# A nanobody against ribosomal protein mL53

The target is the large ribosomal subunit protein mL53 from Octopus, or possibly one domain of it.

Target sequence: MAVTPVHITKQVIKRLSKVNLRPVKRIAFTFNPFVGDVISLRECLFHLNSRKILGTNPKVTMKVDVKSNLCDPVMEVNYNDDTTTLYKTKNLTSLEIIDNFLQNLDSKAVVEESPILTKKSKKRH

Starting nanobody, numbered sequentially like the target: QVQLQESGGGLVAAGGSLRLSCAASGNSIRTLDVGWYRQAPGKERELVASIFTNGIIAYADSVKGRFTISRDNAKNTVYLAMASLKPEDTAVYYCAAAPGYGPLSGPKSRGFKVYWGQGTQVTVSS

In silico complex, binder last:
């Protein structure tokens, strides 16, 4: 099944409507902007750097590292808890990237809101 | 269908300044990601500055703090202001443009294409 670019864009916008970047320290985008296989990275760069979304965390750092030659396009998210997620975006749609990013944000938000001493769930598994 | 015309190159002494222009026709620069490349003899083409449709700007480390890219939508022109020029900045400078992403740009297609200008020579004498 083919998902059209218009449908992906509308779904990404919908998913990001409630996003809060508070758990995020930095997002870095590394790519050559003048090759064709970076479309999903460019979409993520555009959507995540909107005024509304950046306003959810004035301290977040957005870094763009443009490359002159062929390179794998990468979006790297560093969180305030010093963990890092790397998206190798070449074969992912922007929707796939954003869905995973939002799952990670939800996980980080729950951990930050819970007192450390209470522990979230049983770890035994 | 997008045509790019560079201008502003020339010979300048080290420490001097130049401003390059990239005039676009056939499409609005508001819908384009635009970059400046340079190529010195015997070297690979290097991307030194870019400006994206959403206004984000990126520079290569070698020019950061000395070069400034900007956009004038009314003149449909992108500029590269170069200050504190060094002999190693000597190169042919090329403007490149590609369709940028944005909700108002419509659906992206597999017809992605990079448009290039003809280049303008910058020579920095020591």

Every structure and change in binding described here comes from computer prediction, with nothing measured in the lab.

## The aromatic side chains of CDR3 and CDR2

Q: Is Y101H, in the binder's CDR3, predicted to make this a better binder?

A: No, a far worse one. Y101 lies against the target's helical residues R42, E43, F46 and H47, and hydrogen bonds to T9 and H47. With histidine, the model cannot place the binder with any confidence. Histidine keeps a ring and can form hydrogen bonds, but it is shorter and more polar, so it probably cannot cover this surface and reach the same partners.

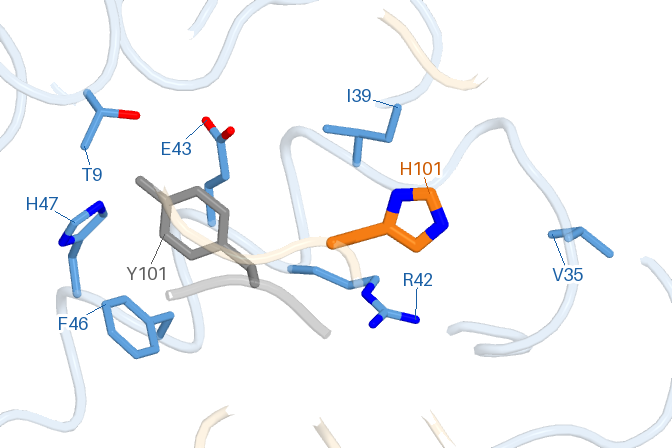
Y101H beside the target's T9, R42, E43, F46 and H47, with the old side chain in gray, the new one in orange and target residues in blue. Throughout, dashed lines are the polar contacts of just the one model drawn; the text counts only contacts that most of the models share.

Q: Pick the word for the predicted binding of F52V, a CDR2 mutation: stronger or weaker?

A: Much weaker. The binder's F52 rests on a hydrophobic patch formed by the target's F31, P33, V64 and V66. The valine variant has no reliable bound arrangement. Valine is also hydrophobic, so the likely problem is that its short, branched side chain cannot span the patch as a phenyl ring does.

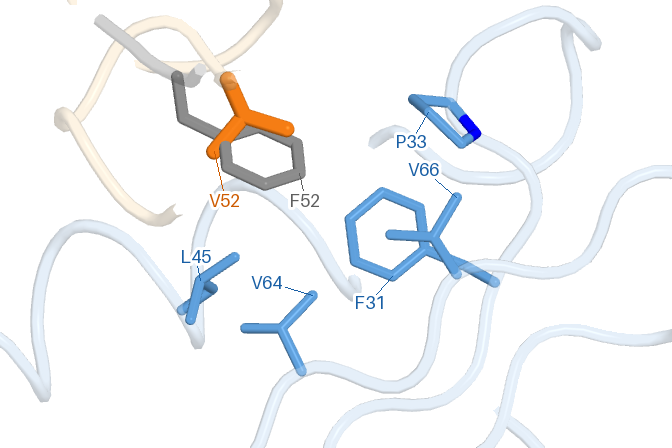
F52V with the target's F31, P33, L45, V64 and V66.

## Around the target's F34 and R42

Q: If we introduce A98R in CDR3, does predicted binding go down?

A: No, it goes up, and this variant becomes the best design so far. The binder's A98 touches only the target's F34. Arginine keeps that contact, leans against R42 and hydrogen bonds to the backbone of P33 and V35. Elsewhere, the binder's S109 gains a backbone hydrogen bond with R42, and its R110 settles against the target's P5 and I39.

Arginine suits an exposed loop because its long stem can pack while its tip donates hydrogen bonds to backbone carbonyls. Here the gains appear to outweigh the cost of putting a positive charge near the target's R42.

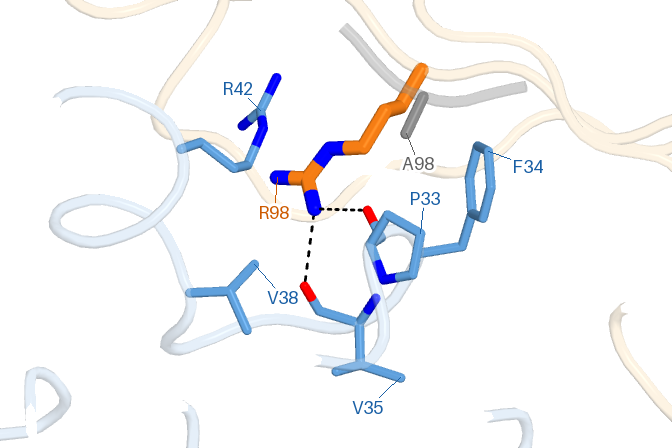
A98R with the target's P33, F34, V35 and R42.

Q: What is the expected affinity change for G35D, in CDR1?

A: A large decrease. The binder's G35 only grazes the target's F34, and with aspartate the model finds no convincing complex. Glycine may be leaving room for that ring, whereas aspartate would add bulk and a charge beside a hydrophobic group.

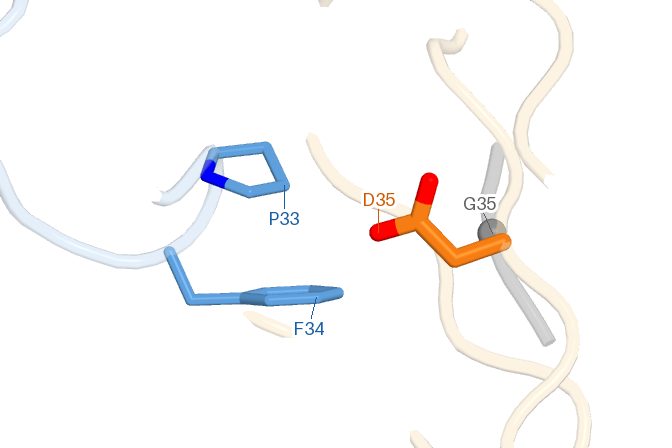
G35D with the target's P33 and F34.

Q: Back in CDR3, is predicted binding increased, decreased or unchanged by R98I?

A: Sharply decreased. Isoleucine still meets the target's F34, but it has no way to hydrogen bond to P33 and V35, and it loses the contact with R42. The bond between the binder's S109 and R42 goes too, while the binder's P107 picks up the target's V6. Touching F34 seems to be only part of what arginine contributes.

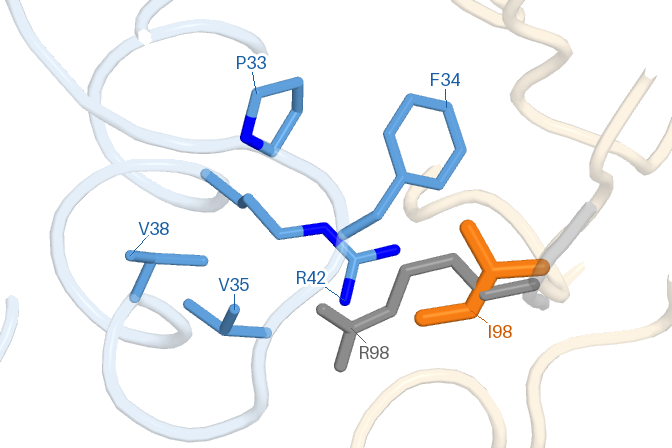
R98I with the target's P33, F34, V35 and R42.

Q: Does Y101N, also in CDR3, give a better binder in the model?

A: No, a much worse one. In the best design so far, Y101 hydrogen bonds to the target's T9 and H47 and packs against E43, F46 and H47. Asparagine leaves the binder without a trustworthy placement. As with histidine, a shorter polar side chain does not substitute, which suggests that the site needs tyrosine's combination of reach and ring surface.

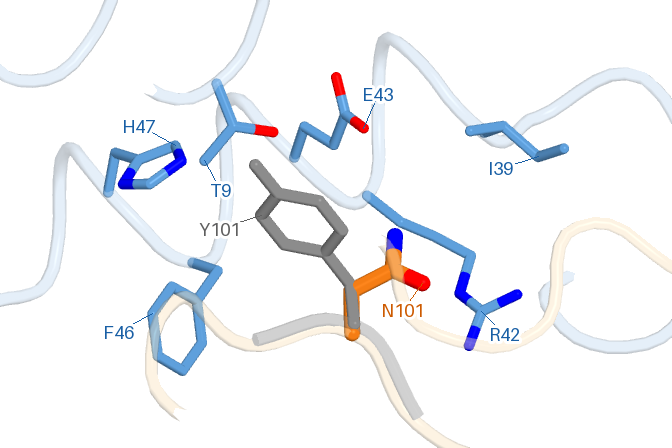
Y101N with the target's T9, E43, F46 and H47.

Q: Is the CDR2 variant S50G predicted to bind more strongly or more weakly?

A: Far more weakly. The binder's S50 makes only glancing contact with the target's P33, F34 and V66, yet the glycine variant yields no dependable complex. Such light contacts do not explain so large a loss. Glycine might make this part of the nanobody too flexible, but that is conjecture.

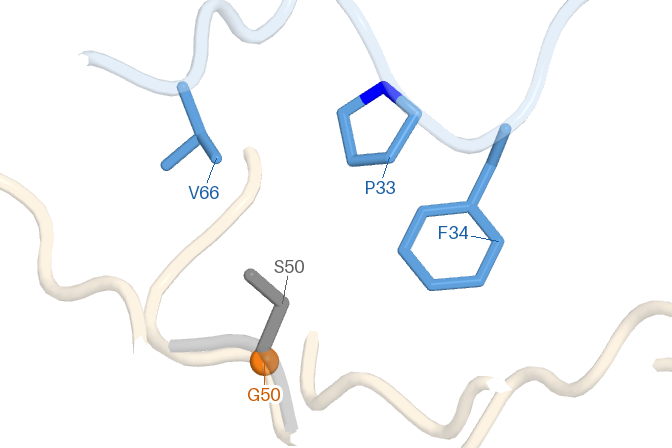
S50G, with the variant laid onto the earlier design's pose, beside the target's P33, F34 and V66.

Q: If we put R98L into CDR3, does computed binding go down?

A: Yes, it drops steeply. Leucine packs against both F34 and R42 of the target, as arginine does, but it lacks the hydrogen bonds to the P33 and V35 backbone. The binder's S109 also loses its bond with R42, and its R110 leaves P5. Since the local packing partners are retained, the comparison points to arginine's polar tip as the important feature.

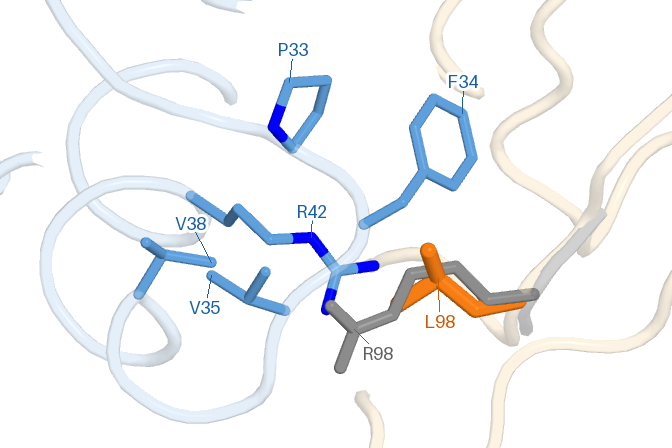
R98L with the target's P33, F34, V35 and R42.

Q: What affinity change is expected from R98E, which reverses the charge at this CDR3 position?

A: A decrease, though a milder one than with isoleucine or leucine. Glutamate packs against the target's F34 and R42 and replaces the like-charge pairing with a salt bridge to R42. However, it cannot donate hydrogen bonds to the backbone of P33 and V35. The binder's S109 loses its bond with R42, and its R110 loses P5 and I39. The salt bridge apparently makes up for only part of this.

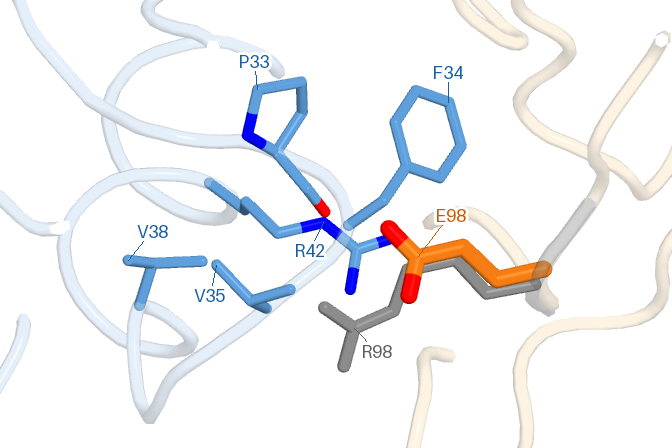
R98E with the target's P33, F34, V35 and R42.

Q: How would you classify the predicted effect of T53D, in CDR2: binding increased, decreased or unchanged?

A: Decreased. The binder's T53 just brushes the target's F46, while aspartate forms a salt bridge with R42. At the same time, R42 loses its packing with the binder's R98 and its hydrogen bond with S109. R42 already pairs with the binder's D33, so another acid may compete for it and disturb the existing arrangement.

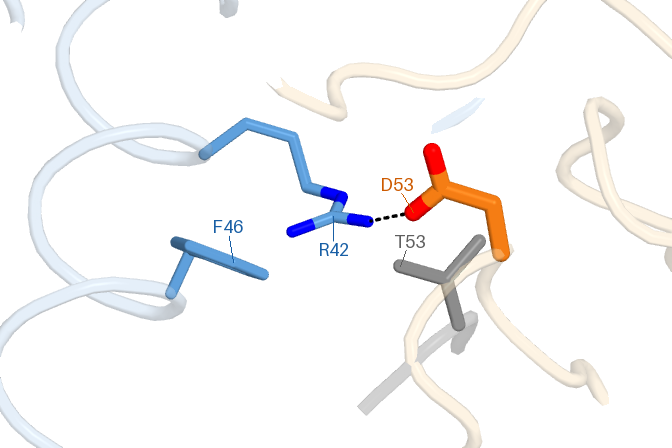
T53D with the target's R42 and F46.

## The strand at V64 and V66, and the neighbouring loop

Q: Should we expect A58G, in CDR2, to make this a better binder?

A: Yes, it is predicted to, and it joins A98R in the best design so far. The binder's A58 packs against the target's V64 and V66, which glycine hardly touches. But the next binder residue, Y59, now forms backbone-to-backbone hydrogen bonds with both valines.

Removing the methyl group probably lets the two chains come close enough to pair like strands in a sheet. This seems to be worth the costs: the binder's I56 loses the target's L45, and the binder's D61 approaches the similarly charged D65 of the target.

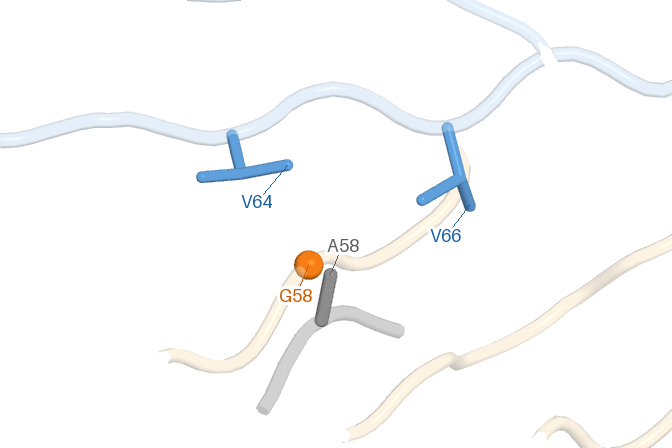
A58G with the target's V64 and V66.

Q: With G58 in place, is predicted binding stronger or weaker for R98Y in CDR3?

A: Much weaker. The binder's R98 still packs against the target's F34 and bonds to the backbone of P33 and V35. With tyrosine, the model no longer settles on a credible complex. A ring might seem a good partner for F34, but tyrosine is rigid, and its hydroxyl is unlikely to reproduce the bonds of arginine's tip.

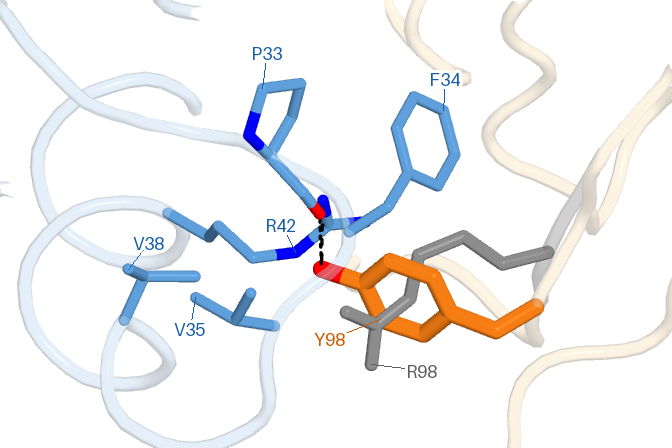
R98Y with the target's P33, F34, V35 and R42.

Q: And if we introduce R98V there, does modelled binding go down?

A: Yes, it falls a long way. Valine keeps the contact with the target's F34 and gives up the hydrogen bonds to P33 and V35. The binder's S50 gains packing with F34, but this does not rescue the design. The result agrees with isoleucine and leucine: hydrophobic contact alone seems a poor replacement for bonding to the loop backbone.

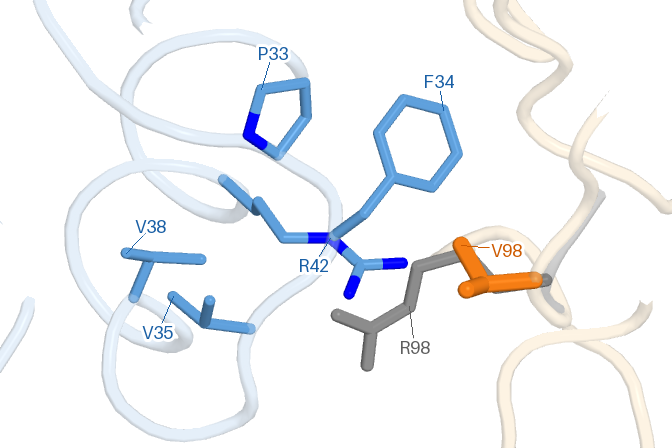
R98V with the target's P33, F34, V35 and R42.

Q: What is the expected affinity change for I56Y, in CDR2?

A: A large decrease. The binder's I56 packs against the target's N49. Tyrosine keeps that contact, adds a hydrogen bond to N49 and reaches M62, so locally it looks like a gain. Yet the binder's Y59 loses its backbone bonds to V64 and V66. The larger ring may prop the chains apart, at a cost greater than its own contacts repay.

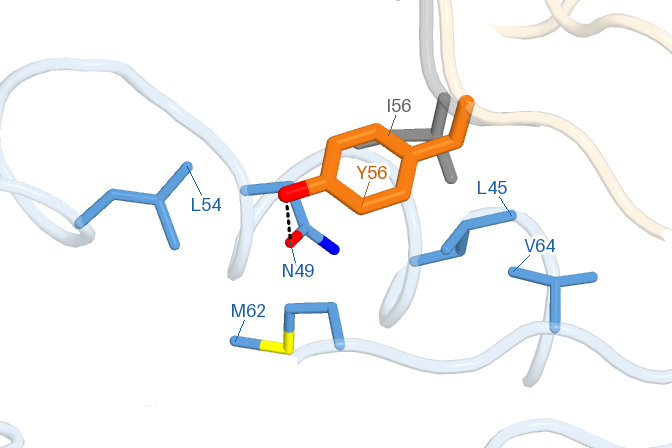
I56Y with the target's L45, N49, M62 and V64.

Q: Does F52W, also in CDR2, leave predicted binding increased, decreased or unchanged?

A: Greatly decreased. The binder's F52 now sits among the target's F31, P33, L45 and V64. With tryptophan, no bound arrangement is predicted with confidence. Both the smaller valine and the larger tryptophan fare badly, which suggests that this patch selects for size and shape as well as hydrophobicity.

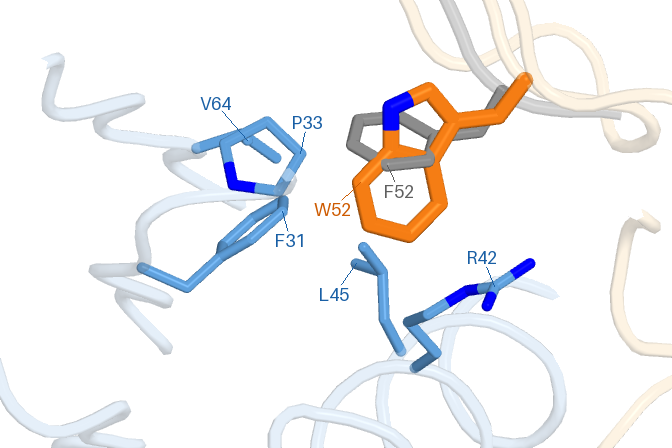
F52W with the target's F31, P33, L45 and V64.

## Side chains facing the target's P5, V64 and V66

Q: Is R110E, in CDR3, predicted to make this a better binder?

A: No, it is about the same, and the mutation is not carried forward. The binder's R110 rests against the target's P5, whereas glutamate has no lasting contact with the target. Losing that contact and reversing the charge make little difference, so this position appears to be peripheral.

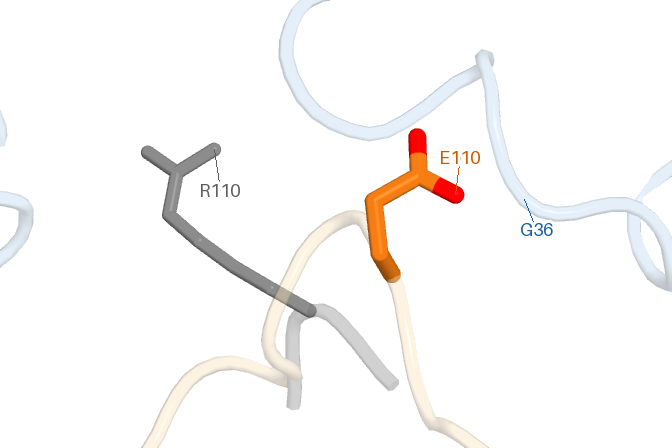
R110E, with the old binder laid onto the new pose, beside the target's G36.

Q: Which word fits the predicted binding of G58V, in CDR2: stronger or weaker?

A: Weaker, by a wide margin. The binder's G58 only skims the target's V64 and V66, and valine leaves the model unsure where the binder belongs. Although valine matches these neighbours chemically, it probably blocks the close approach that lets the binder's Y59 pair with the strand. The predictions rank glycine first here, then alanine, then valine, in order of increasing size.

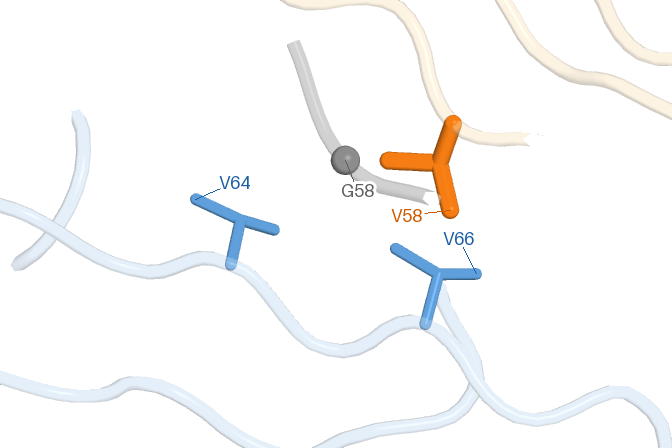
G58V with the target's V64 and V66.

## What this target wants from a binder

The best design overall is A98R+A58G. It is predicted to bind far better than the starting nanobody, and its modelled interface is moderately confident.

Final sequence: QVQLQESGGGLVAAGGSLRLSCAASGNSIRTLDVGWYRQAPGKERELVASIFTNGIIGYADSVKGRFTISRDNAKNTVYLAMASLKPEDTAVYYCAARPGYGPLSGPKSRGFKVYWGQGTQVTVSS

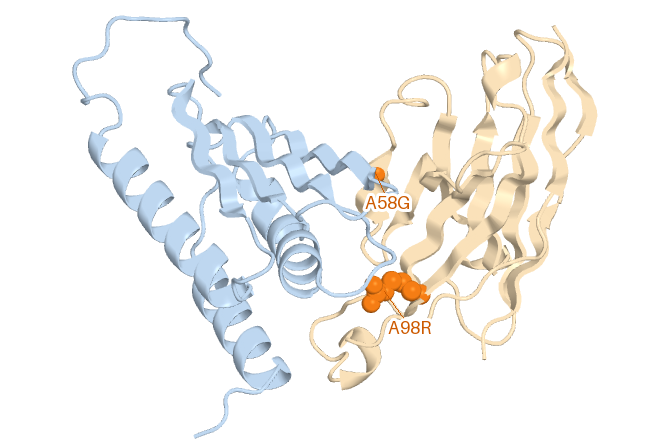
The whole final complex, with the target in pale blue, the binder in pale orange and the side chains that differ from the start as orange spheres.

At the target's P33 to V35 loop, the predictions favor a long side chain that donates hydrogen bonds to the backbone. The binder's R98 does this and outperforms every alternative tried, despite the nearby R42. The target's F34 is also held by the binder's Y37, L47 and V114, which were not varied.

On the helical surface, they favor tyrosine at binder position 101, with its ring against F46 and neighbouring residues and hydrogen bonds to T9 and H47. On the hydrophobic patch around the target's F31, P33 and V64, they favor phenylalanine at position 52 over a smaller or larger side chain.

Along the target's V64 and V66 strand, they favor room for backbone pairing: glycine at binder position 58, with isoleucine preferred to tyrosine at 56, so that Y59 can bond to the strand. They also favor keeping the binder's G35 and S50, although both make little contact. Position 110 accepts either charge tried.

The changes to avoid, according to the predictions, are shorter polar residues at 101, hydrophobic or aromatic residues at 98, and added bulk at 35, 56 or 58. Extra salt bridges to the target's R42, from position 53 or 98, are also disfavored, probably because they cost more in existing hydrogen bonds and packing than they return.